# A two-helix minibinder against a bacterial C_GCAxxG_C_C protein

A proline, its ring exposed on a helix, sat at the heart of this site, with a phenylalanine and a leucine nearby and polar residues around the rim. The target was a bacterial protein of the C_GCAxxG_C_C family, and the binder was a 66-residue miniprotein with two helices. No affinities were measured here: every structure and every outcome was a prediction.

Target sequence: MNHEEKALTYFSNNFNCAQAVFASFAPDFGIDEELALKLATELGGGARCGQLCGAVSGALMVLGLKYGNSHSGDKEEISKAISVAVEFNKRFCERNNSVVCKELLGYDLSIPEQNKKIREKNLFTSICPKMVEDATEIVEQLLTETDNQ

Starting binder: GSEEEKEKEKKKLQKKQIKLWRKAHRLHRELDKSDDEDEKAELGKKIAEVQQEIKENMQKMYDLAN

Modelled complex:
Amino acid sequence: MNHEEKALTYFSNNFNCAQAVFASFAPDFGIDEELALKLATELGGGARCGQLCGAVSGALMVLGLKYGNSHSGDKEEISKAISVAVEFNKRFCERNNSVVCKELLGYDLSIPEQNKKIREKNLFTSICPKMVEDATEIVEQLLTETDNQ
Amino acid sequence: GSEEEKEKEKKKLQKKQIKLWRKAHRLHRELDKSDDEDEKAELGKKIAEVQQEIKENMQKMYDLAN
């Protein structure tokens, strides 16, 4: 099963969009499923406040596993990590016009009346799966392109 | 048994759900790239049909769990 199918399977199993994206790649980096799901839990729902899309958060966590800065003062690592994150956000916005959950849904899920509208319009199931798949595809692209450099 | 049959049906519905989500995504990409009004209208109708299938499949998965 490819990463996109894995991510959508997690999402169909009631895991949030950050969990779906991150857990689909985490085993490739030696991180077991339970730990991956726990680490991403609180990034759903735009960090529970309609902010950064959970699928974007999960994708940035994957990119961090590969290109993240782990050595103090290493300017080359830092520059690489930032450039990959900026490129991810650019591509995601090109497809979806925003990286912000409440902008993607058109409503702020942290406000009860607006959350009710999201559910009435089925936006969690008509919009969020596309965000999960787009984020996963962009991570795949960047992992392939950056490895060739 | 009965639990085995429920798990098999759950996996069947999940596979269908993923196919429908990916179909909707492909149709949205085609719509975003199109400059032809007739093509846009036809794609919009296909997207609406897929969204209805998604809703029905989600209801089946909910009913199976409850």

In the starting model, the binder's helix 1 lay across two stretches of the target, one running from Glu5 to Asn13 and the other from Thr125 to Glu133, which included the proline, Pro129. Helix 2 reached the target's Ser126. Every mutation was made in the binder, each time on the best design so far.

## Helix 1 and the target's N-terminal helix

We began with I18F. The binder's Ile18, on helix 1, rested against the target's Leu8 and Thr9. For this variant, we expected binding to be far weaker than the starting design's. The model found no reliable placement for the binder, perhaps because a rigid aromatic ring was too bulky for the spot.

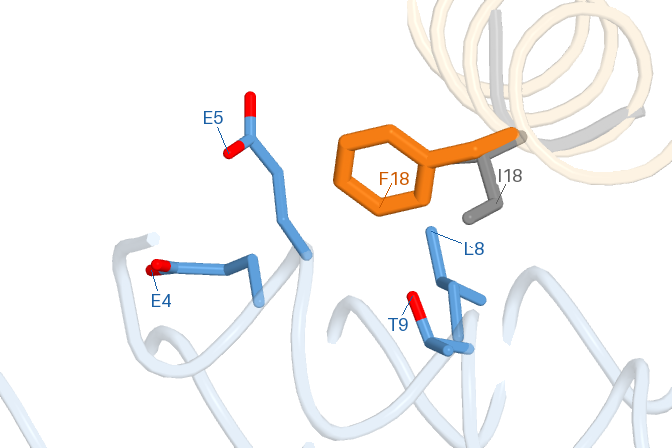
I18F laid onto the earlier pose, with the old side chain in gray, the new one in orange, and the target's Glu4, Glu5, Leu8 and Thr9 in blue. Each close-up shows one of several predicted models, with close polar atoms joined by dashes; a bond that most other predictions lack is treated as absent in the text.

Next came R22H, a turn along the helix. The binder's Arg22 formed salt bridges with the target's Glu5 and Glu133 and leaned on Leu8. Predicted binding dropped sharply, and the binder's position became uncertain. Histidine is shorter and mostly uncharged, so it probably could not link those glutamates.

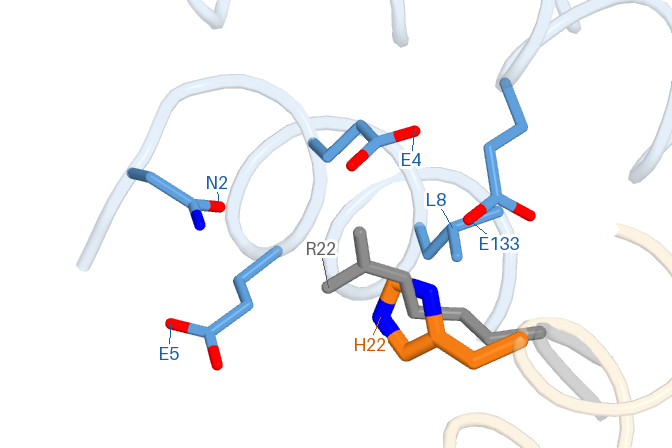
R22H beside the target's Glu5, Leu8 and Glu133.

R22Y put tyrosine in place of that same bridging arginine. Against the target, this design was predicted to perform far worse than the start, with no dependable docking. Tyrosine offered size and a hydrogen-bonding tip, but apparently neither made up for a positive charge on an acidic patch.

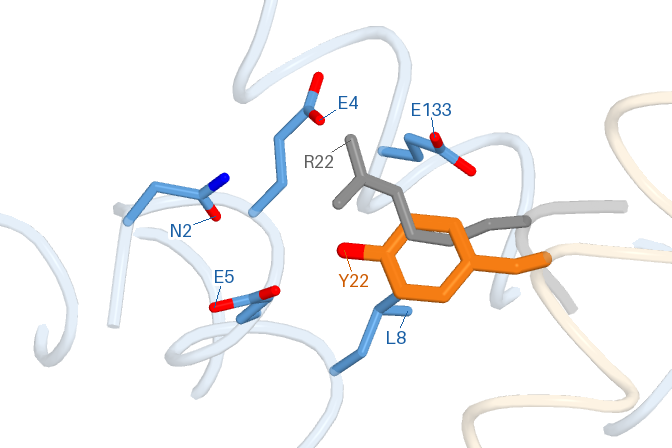
R22Y with the target's Glu5, Leu8 and Glu133.

We then paired K10V with R22Y, changing both the arginine and the binder's Lys10, which hydrogen-bonded to the target's Asn13. Expected binding was far weaker, and the complex was poorly defined. Since R22Y had done as much alone, we learned little about position 10.

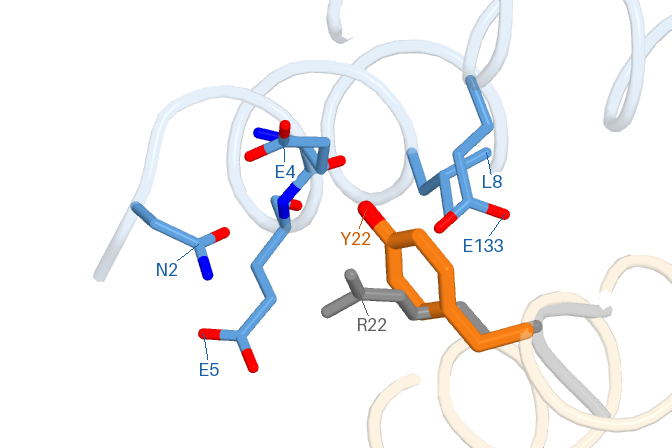
R22Y from the double mutant, laid onto the earlier pose near the target's Glu5, Leu8 and Glu133.

W21L changed the middle of the interface. The binder's Trp21 lay against the target's Leu8, Phe11, Ser12 and Pro129 and hydrogen-bonded to the backbone of Thr125. Modelled binding held steady, and we kept the starting design. Leucine retained only Pro129, and the binder shifted. Its Gln14 traded the target's Asn13 for Thr9, its Ile18 moved from Thr9 to Glu5, its His25 reached Ser126, and its Arg22 let go of Glu5. Those new contacts may have offset the losses.

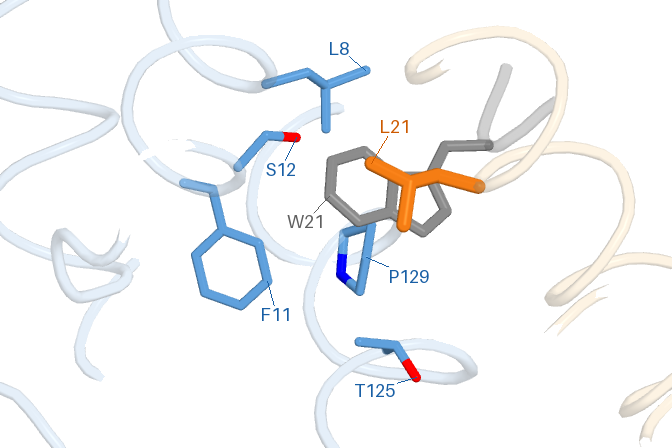
W21L among the target's Leu8, Phe11, Ser12, Thr125 and Pro129.

I18Q returned to the isoleucine that covered the target's Leu8 and Thr9. This design performed far worse in the prediction, which gave no trustworthy arrangement of the chains. A polar amide was probably a poor partner for the leucine's hydrocarbon surface.

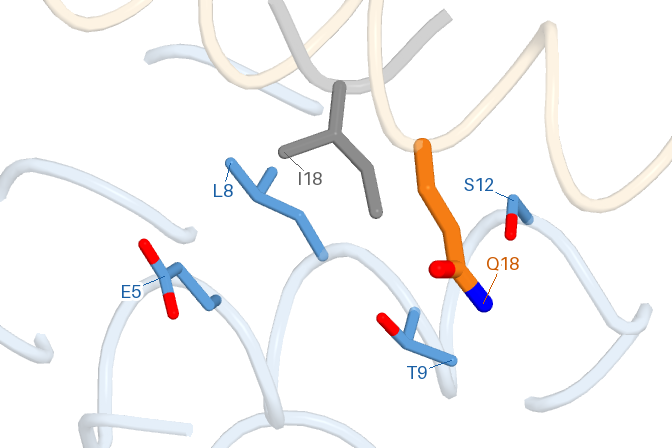
I18Q near the target's Glu5, Leu8, Thr9 and Ser12.

I18S placed serine over the same Leu8 and Thr9. We again expected much weaker binding, and the binder had no clear resting place. With larger, polar and smaller replacements all faring alike, the position seemed to need both isoleucine's nonpolar character and roughly its shape.

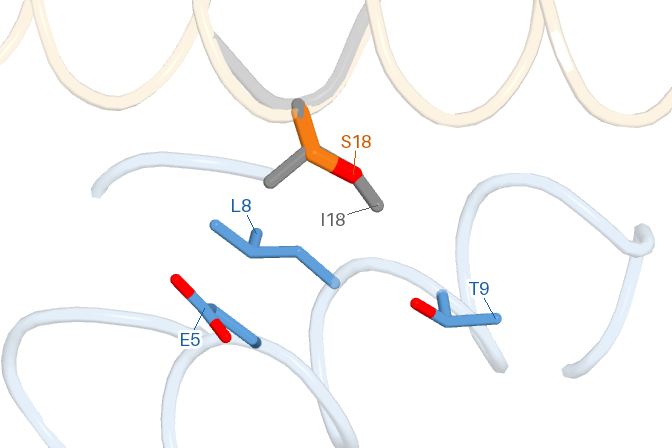
I18S laid onto the earlier pose, facing the target's Glu5, Leu8 and Thr9.

## The surface from Thr125 to Glu133

The next design combined Q17A and H25D on helix 1. The binder's Gln17 only grazed the target's Thr125, whereas its His25 lay against Lys130 and Glu133 and hydrogen-bonded to the latter. Computed binding fell steeply, leaving the docking unresolved. An aspartate might have been repelled by Glu133, but neither mutation was tested alone.

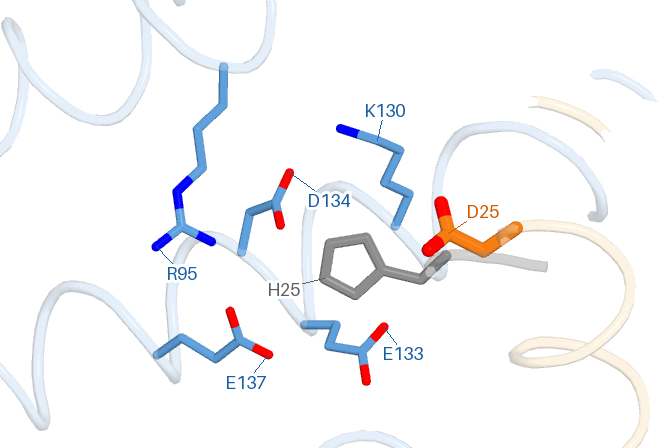
H25D near the target's Lys130, Glu133 and Asp134.

On helix 2, we tried Q51L, where the binder's Gln51 rested on the target's Ser126. The variant was predicted to perform worse than the start, and its placement was unreliable. Leucine cannot hydrogen-bond through its side chain, which may have made it a poorer neighbor for a serine.

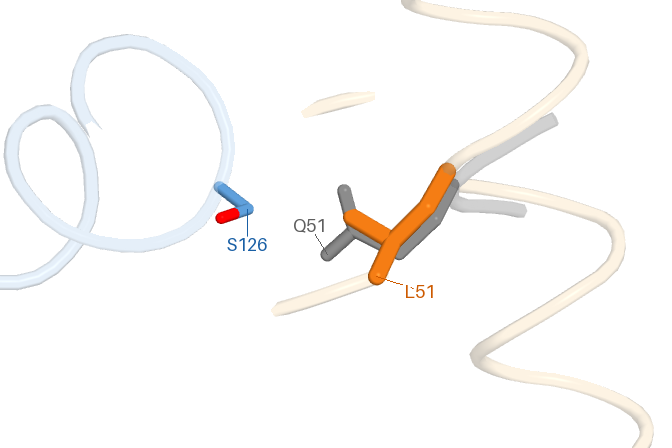
Q51L beside the target's Ser126.

I54V removed a carbon from the binder's Ile54, a helix 2 residue that just brushed the target's Thr125. For this variant, we expected stronger binding, and it became the best design so far. Valine touched Thr125 just as lightly, so the contacts did not explain the gain.

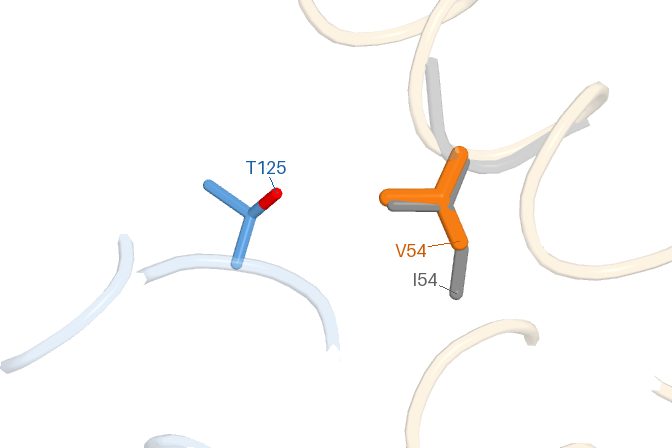
I54V next to the target's Thr125.

With Val54 in place, we tried H25Y and M61Q together. The binder's His25 now lay against the target's Pro129, Lys130 and Glu133, hydrogen-bonding to Glu133 and the Lys130 backbone. Its Met61, on helix 2, had no lasting contact. Binding dropped, according to the model. Tyr25 settled on the target's Ile127 and Lys130, while Gln61 skimmed Ser12. The binder moved, and although its Arg22 gained a salt bridge to the target's Glu4, its Trp21 lost the hydrogen bond to Thr125. Either mutation could have been responsible.

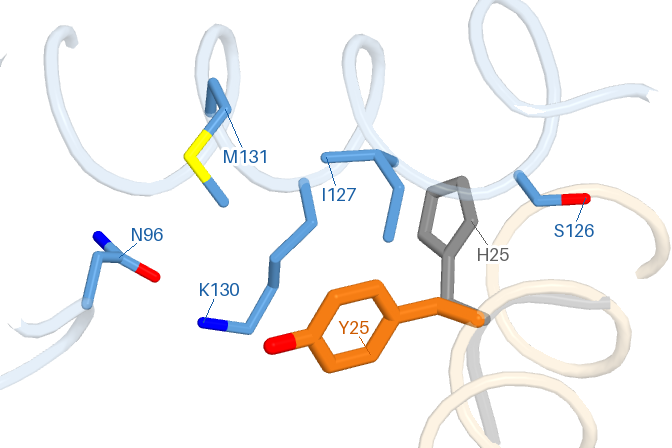
H25Y with the old binder laid onto the new pose, near the target's Ser126, Ile127 and Lys130.

H25Y alone then replaced that histidine and its hydrogen bonds to the target's Lys130 and Glu133. It too was predicted to perform worse than the best design so far. Tyrosine again lay on Ile127 and Lys130, and the binder shifted. Its His28 gained the target's Ser126 and Ile127, and its Gln51 gained Asn122. But its Lys10 lost Asn13, its Ile18 lost Thr9, and its Trp21 lost the bond to Thr125. In this background, tyrosine seemed to favor a position that suited its neighbors less well.

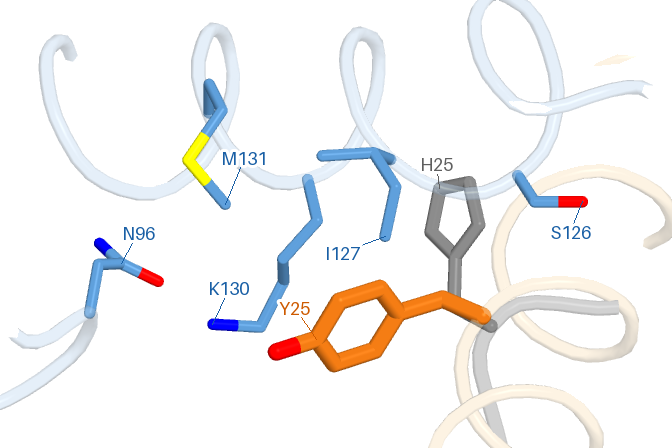
H25Y as a single mutation, with the old binder laid onto the new pose by the target's Ser126, Ile127 and Lys130.

R22K and Q51Y altered the binder's arginine between the target's Glu5 and Glu133, and its glutamine on Ser126. We expected weaker binding from this pair. Lys22 kept the salt bridge to Glu5 but left Glu133 and Leu8. Tyr51 lay on Ser126 and hydrogen-bonded to its backbone, while the binder's Arg29 lost a salt bridge to the target's Asp134. Lysine's shorter reach was a plausible cause, though the tyrosine could have contributed.

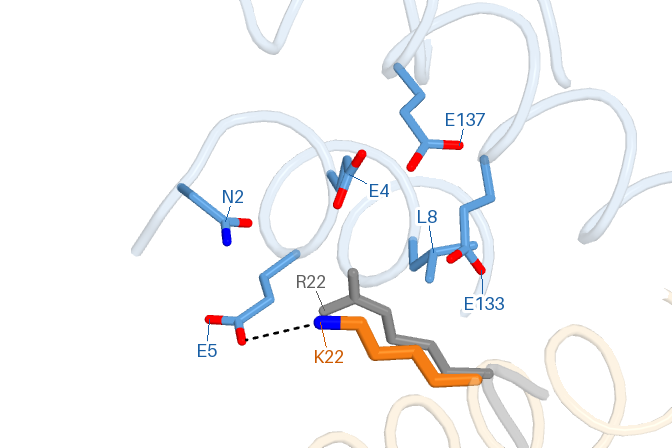
R22K among the target's Glu5, Leu8 and Glu133.

## Along helix 2

We next tried M61Q by itself, at a methionine that had no consistent partner on the target. Predicted binding held steady, so the mutation was not kept. Glutamine found no partner either, which probably explained the indifference, although the binder's Lys10 did lose its bond to the target's Asn13.

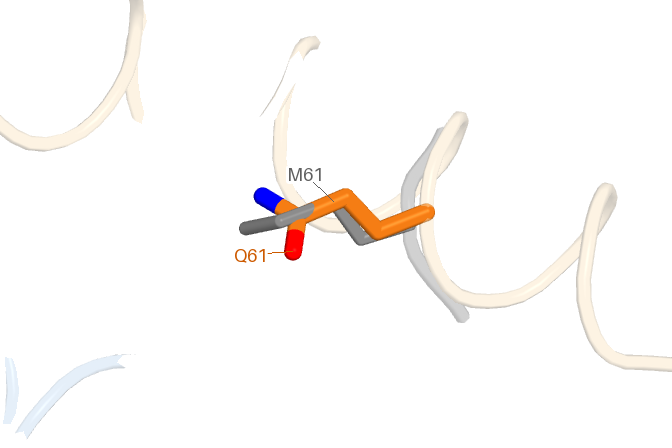
M61Q, with no target residue close enough to be drawn.

E53Q neutralized the binder's Glu53, also out of regular contact with the target. The design performed on par with the best design so far in the prediction, and we kept glutamate. Gln53 stayed clear of the target too, so the charge here seemed to matter little.

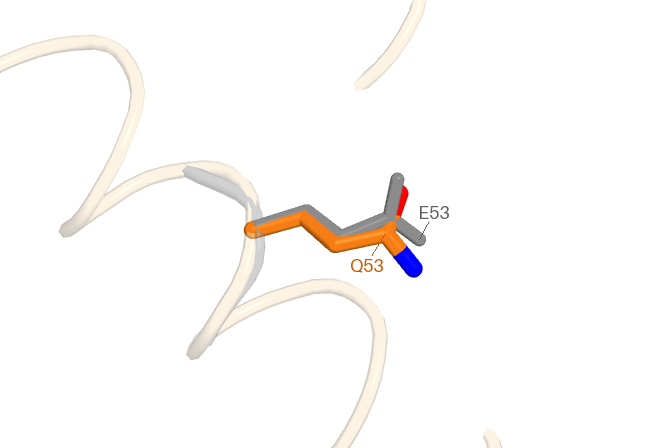
E53Q, with no target residue within drawing range.

## Around Pro129 and Ser12

W21F and H25Y changed neighboring turns of helix 1. The binder's Trp21 covered the target's Leu8, Phe11, Ser12 and Pro129 and bonded to the Thr125 backbone, while its His25 engaged Pro129, Lys130 and Glu133. For this variant, we expected stronger binding, and it became the best design so far, with Val54 retained.

Phe21 nestled against the target's Phe11, Ser12, Thr125 and Pro129, and Tyr25 lay on Lys130. The binder shifted, bringing its Ile18 to the target's Glu5, its His28 to Ile127 and its Gln51 to Asn122. It gave up the links from its Lys10 to Asn13, Ile18 to Thr9, and Arg22 to Glu5. Tyr25 had been unfavorable beside tryptophan, so the smaller phenylalanine, with no hydrogen bond to lose, may have fitted the shifted position better. We never saw W21F alone, and could not say whether it needed the tyrosine.

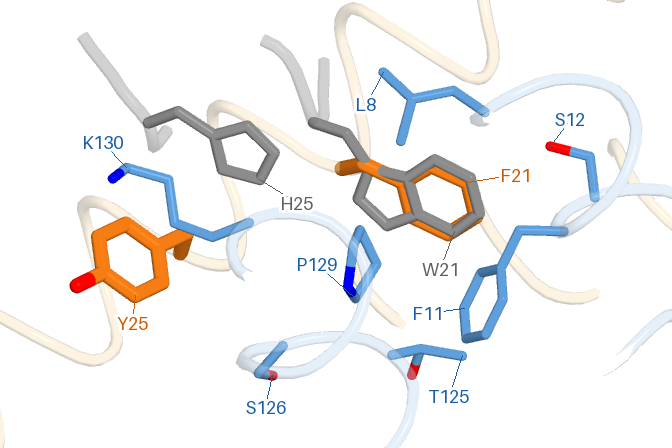
W21F and H25Y with the target's Phe11, Ser12, Thr125, Pro129 and Lys130.

F21V then replaced the ring that sat among the target's Phe11, Ser12, Thr125 and Pro129. Modelled binding dropped sharply, with no convincing complex. Leucine had been tolerated here in the starting design, so the likely problem was valine's short, branched shape more than the absence of an aromatic ring.

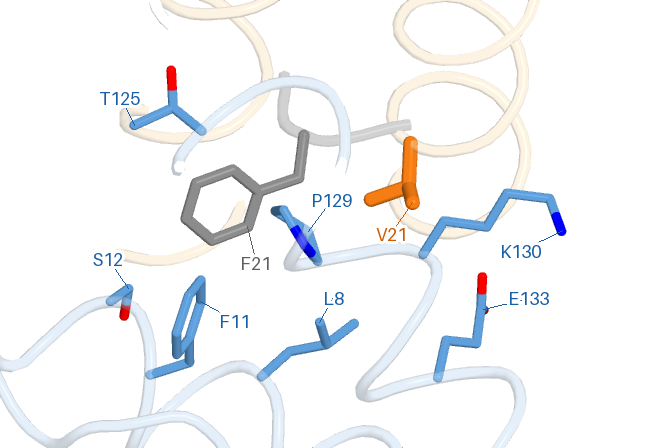
F21V among the target's Phe11, Ser12, Thr125 and Pro129.

R22V changed the binder's arginine, whose salt bridge now went only to the target's Glu133. This design was predicted to perform far worse, and the model could not settle on a binding mode. Valine had neither charge nor reach, which suggested that the remaining bridge still mattered.

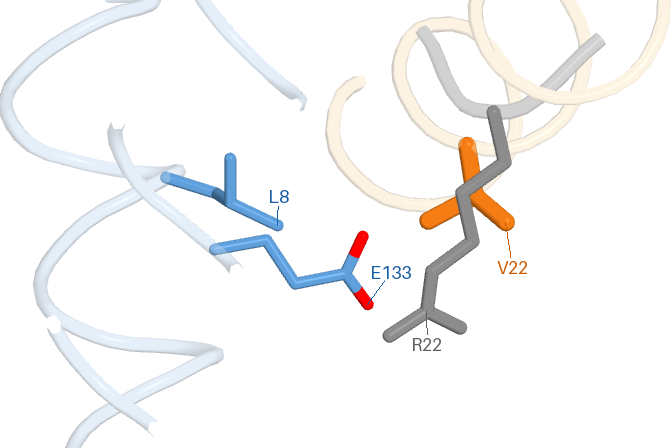
R22V near the target's Leu8 and Glu133.

We also tried M61Q in this background, where the binder's Met61 had come to rest on the target's Ser12. We expected stronger binding, and the mutation was kept. Gln61 hydrogen-bonded to Ser12, and the binder's Gln17 now leaned on that serine too. The same mutation had made no difference when it lacked a partner, so its value apparently depended on having a hydroxyl within reach.

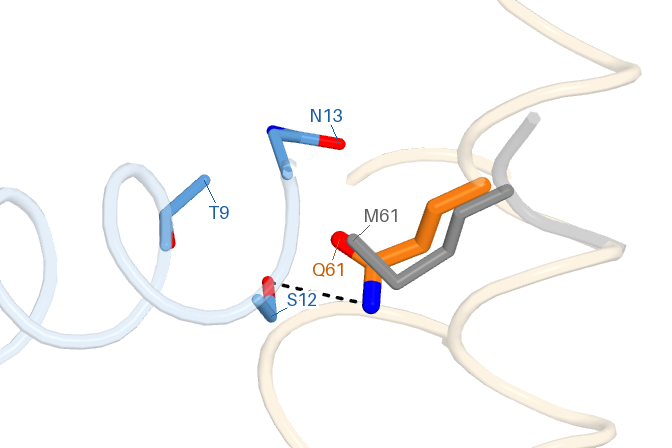
M61Q beside the target's Thr9, Ser12 and Asn13.

## What this target wanted

That design was the overall best. It carried W21F, H25Y, I54V and M61Q, had a confidently modelled interface, and was predicted to bind far better than the start.

Final binder: GSEEEKEKEKKKLQKKQIKLFRKAYRLHRELDKSDDEDEKAELGKKIAEVQQEVKENMQKQYDLAN

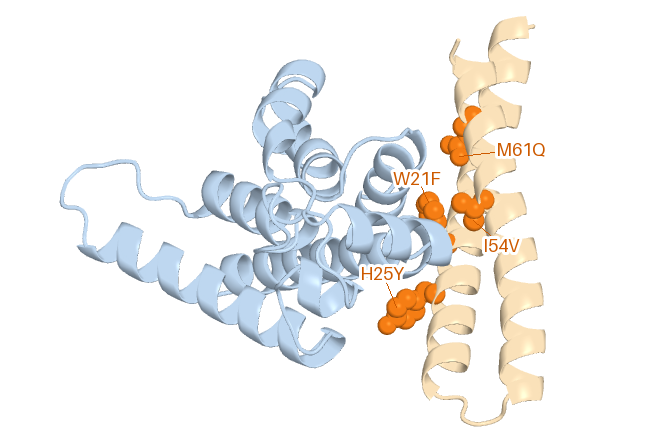
The final complex, with the target in pale blue, the binder in pale orange, and side chains that differ from the start as orange spheres.

The predictions favored a nonpolar center on the binder's helix 1. Position 18 wanted isoleucine on the target's Leu8, and position 21 wanted a sizeable hydrophobic side chain on Pro129. The best combination put phenylalanine there, also touching the target's Phe11, with tyrosine at binder position 25 lying on Ser126 and Lys130. Beside that center, position 22 wanted arginine, whose long, charged side chain reached the target's Glu133.

At the rim, the models favored polar partners from helix 2. In the final design, the binder's Gln51 hydrogen-bonded to the target's Thr125 and Ser126, and its Gln61 to Ser12. Between them, valine was preferred to isoleucine at position 54, against the target's Thr125.

The predictions argued against phenylalanine or polar residues at binder position 18, valine at 21, uncharged residues at 22, leucine at 51, and tyrosine at 25 while tryptophan remained at 21. Above all, they favored judging each side chain in its current setting, because a shift of the binder changed which target residues it could reach.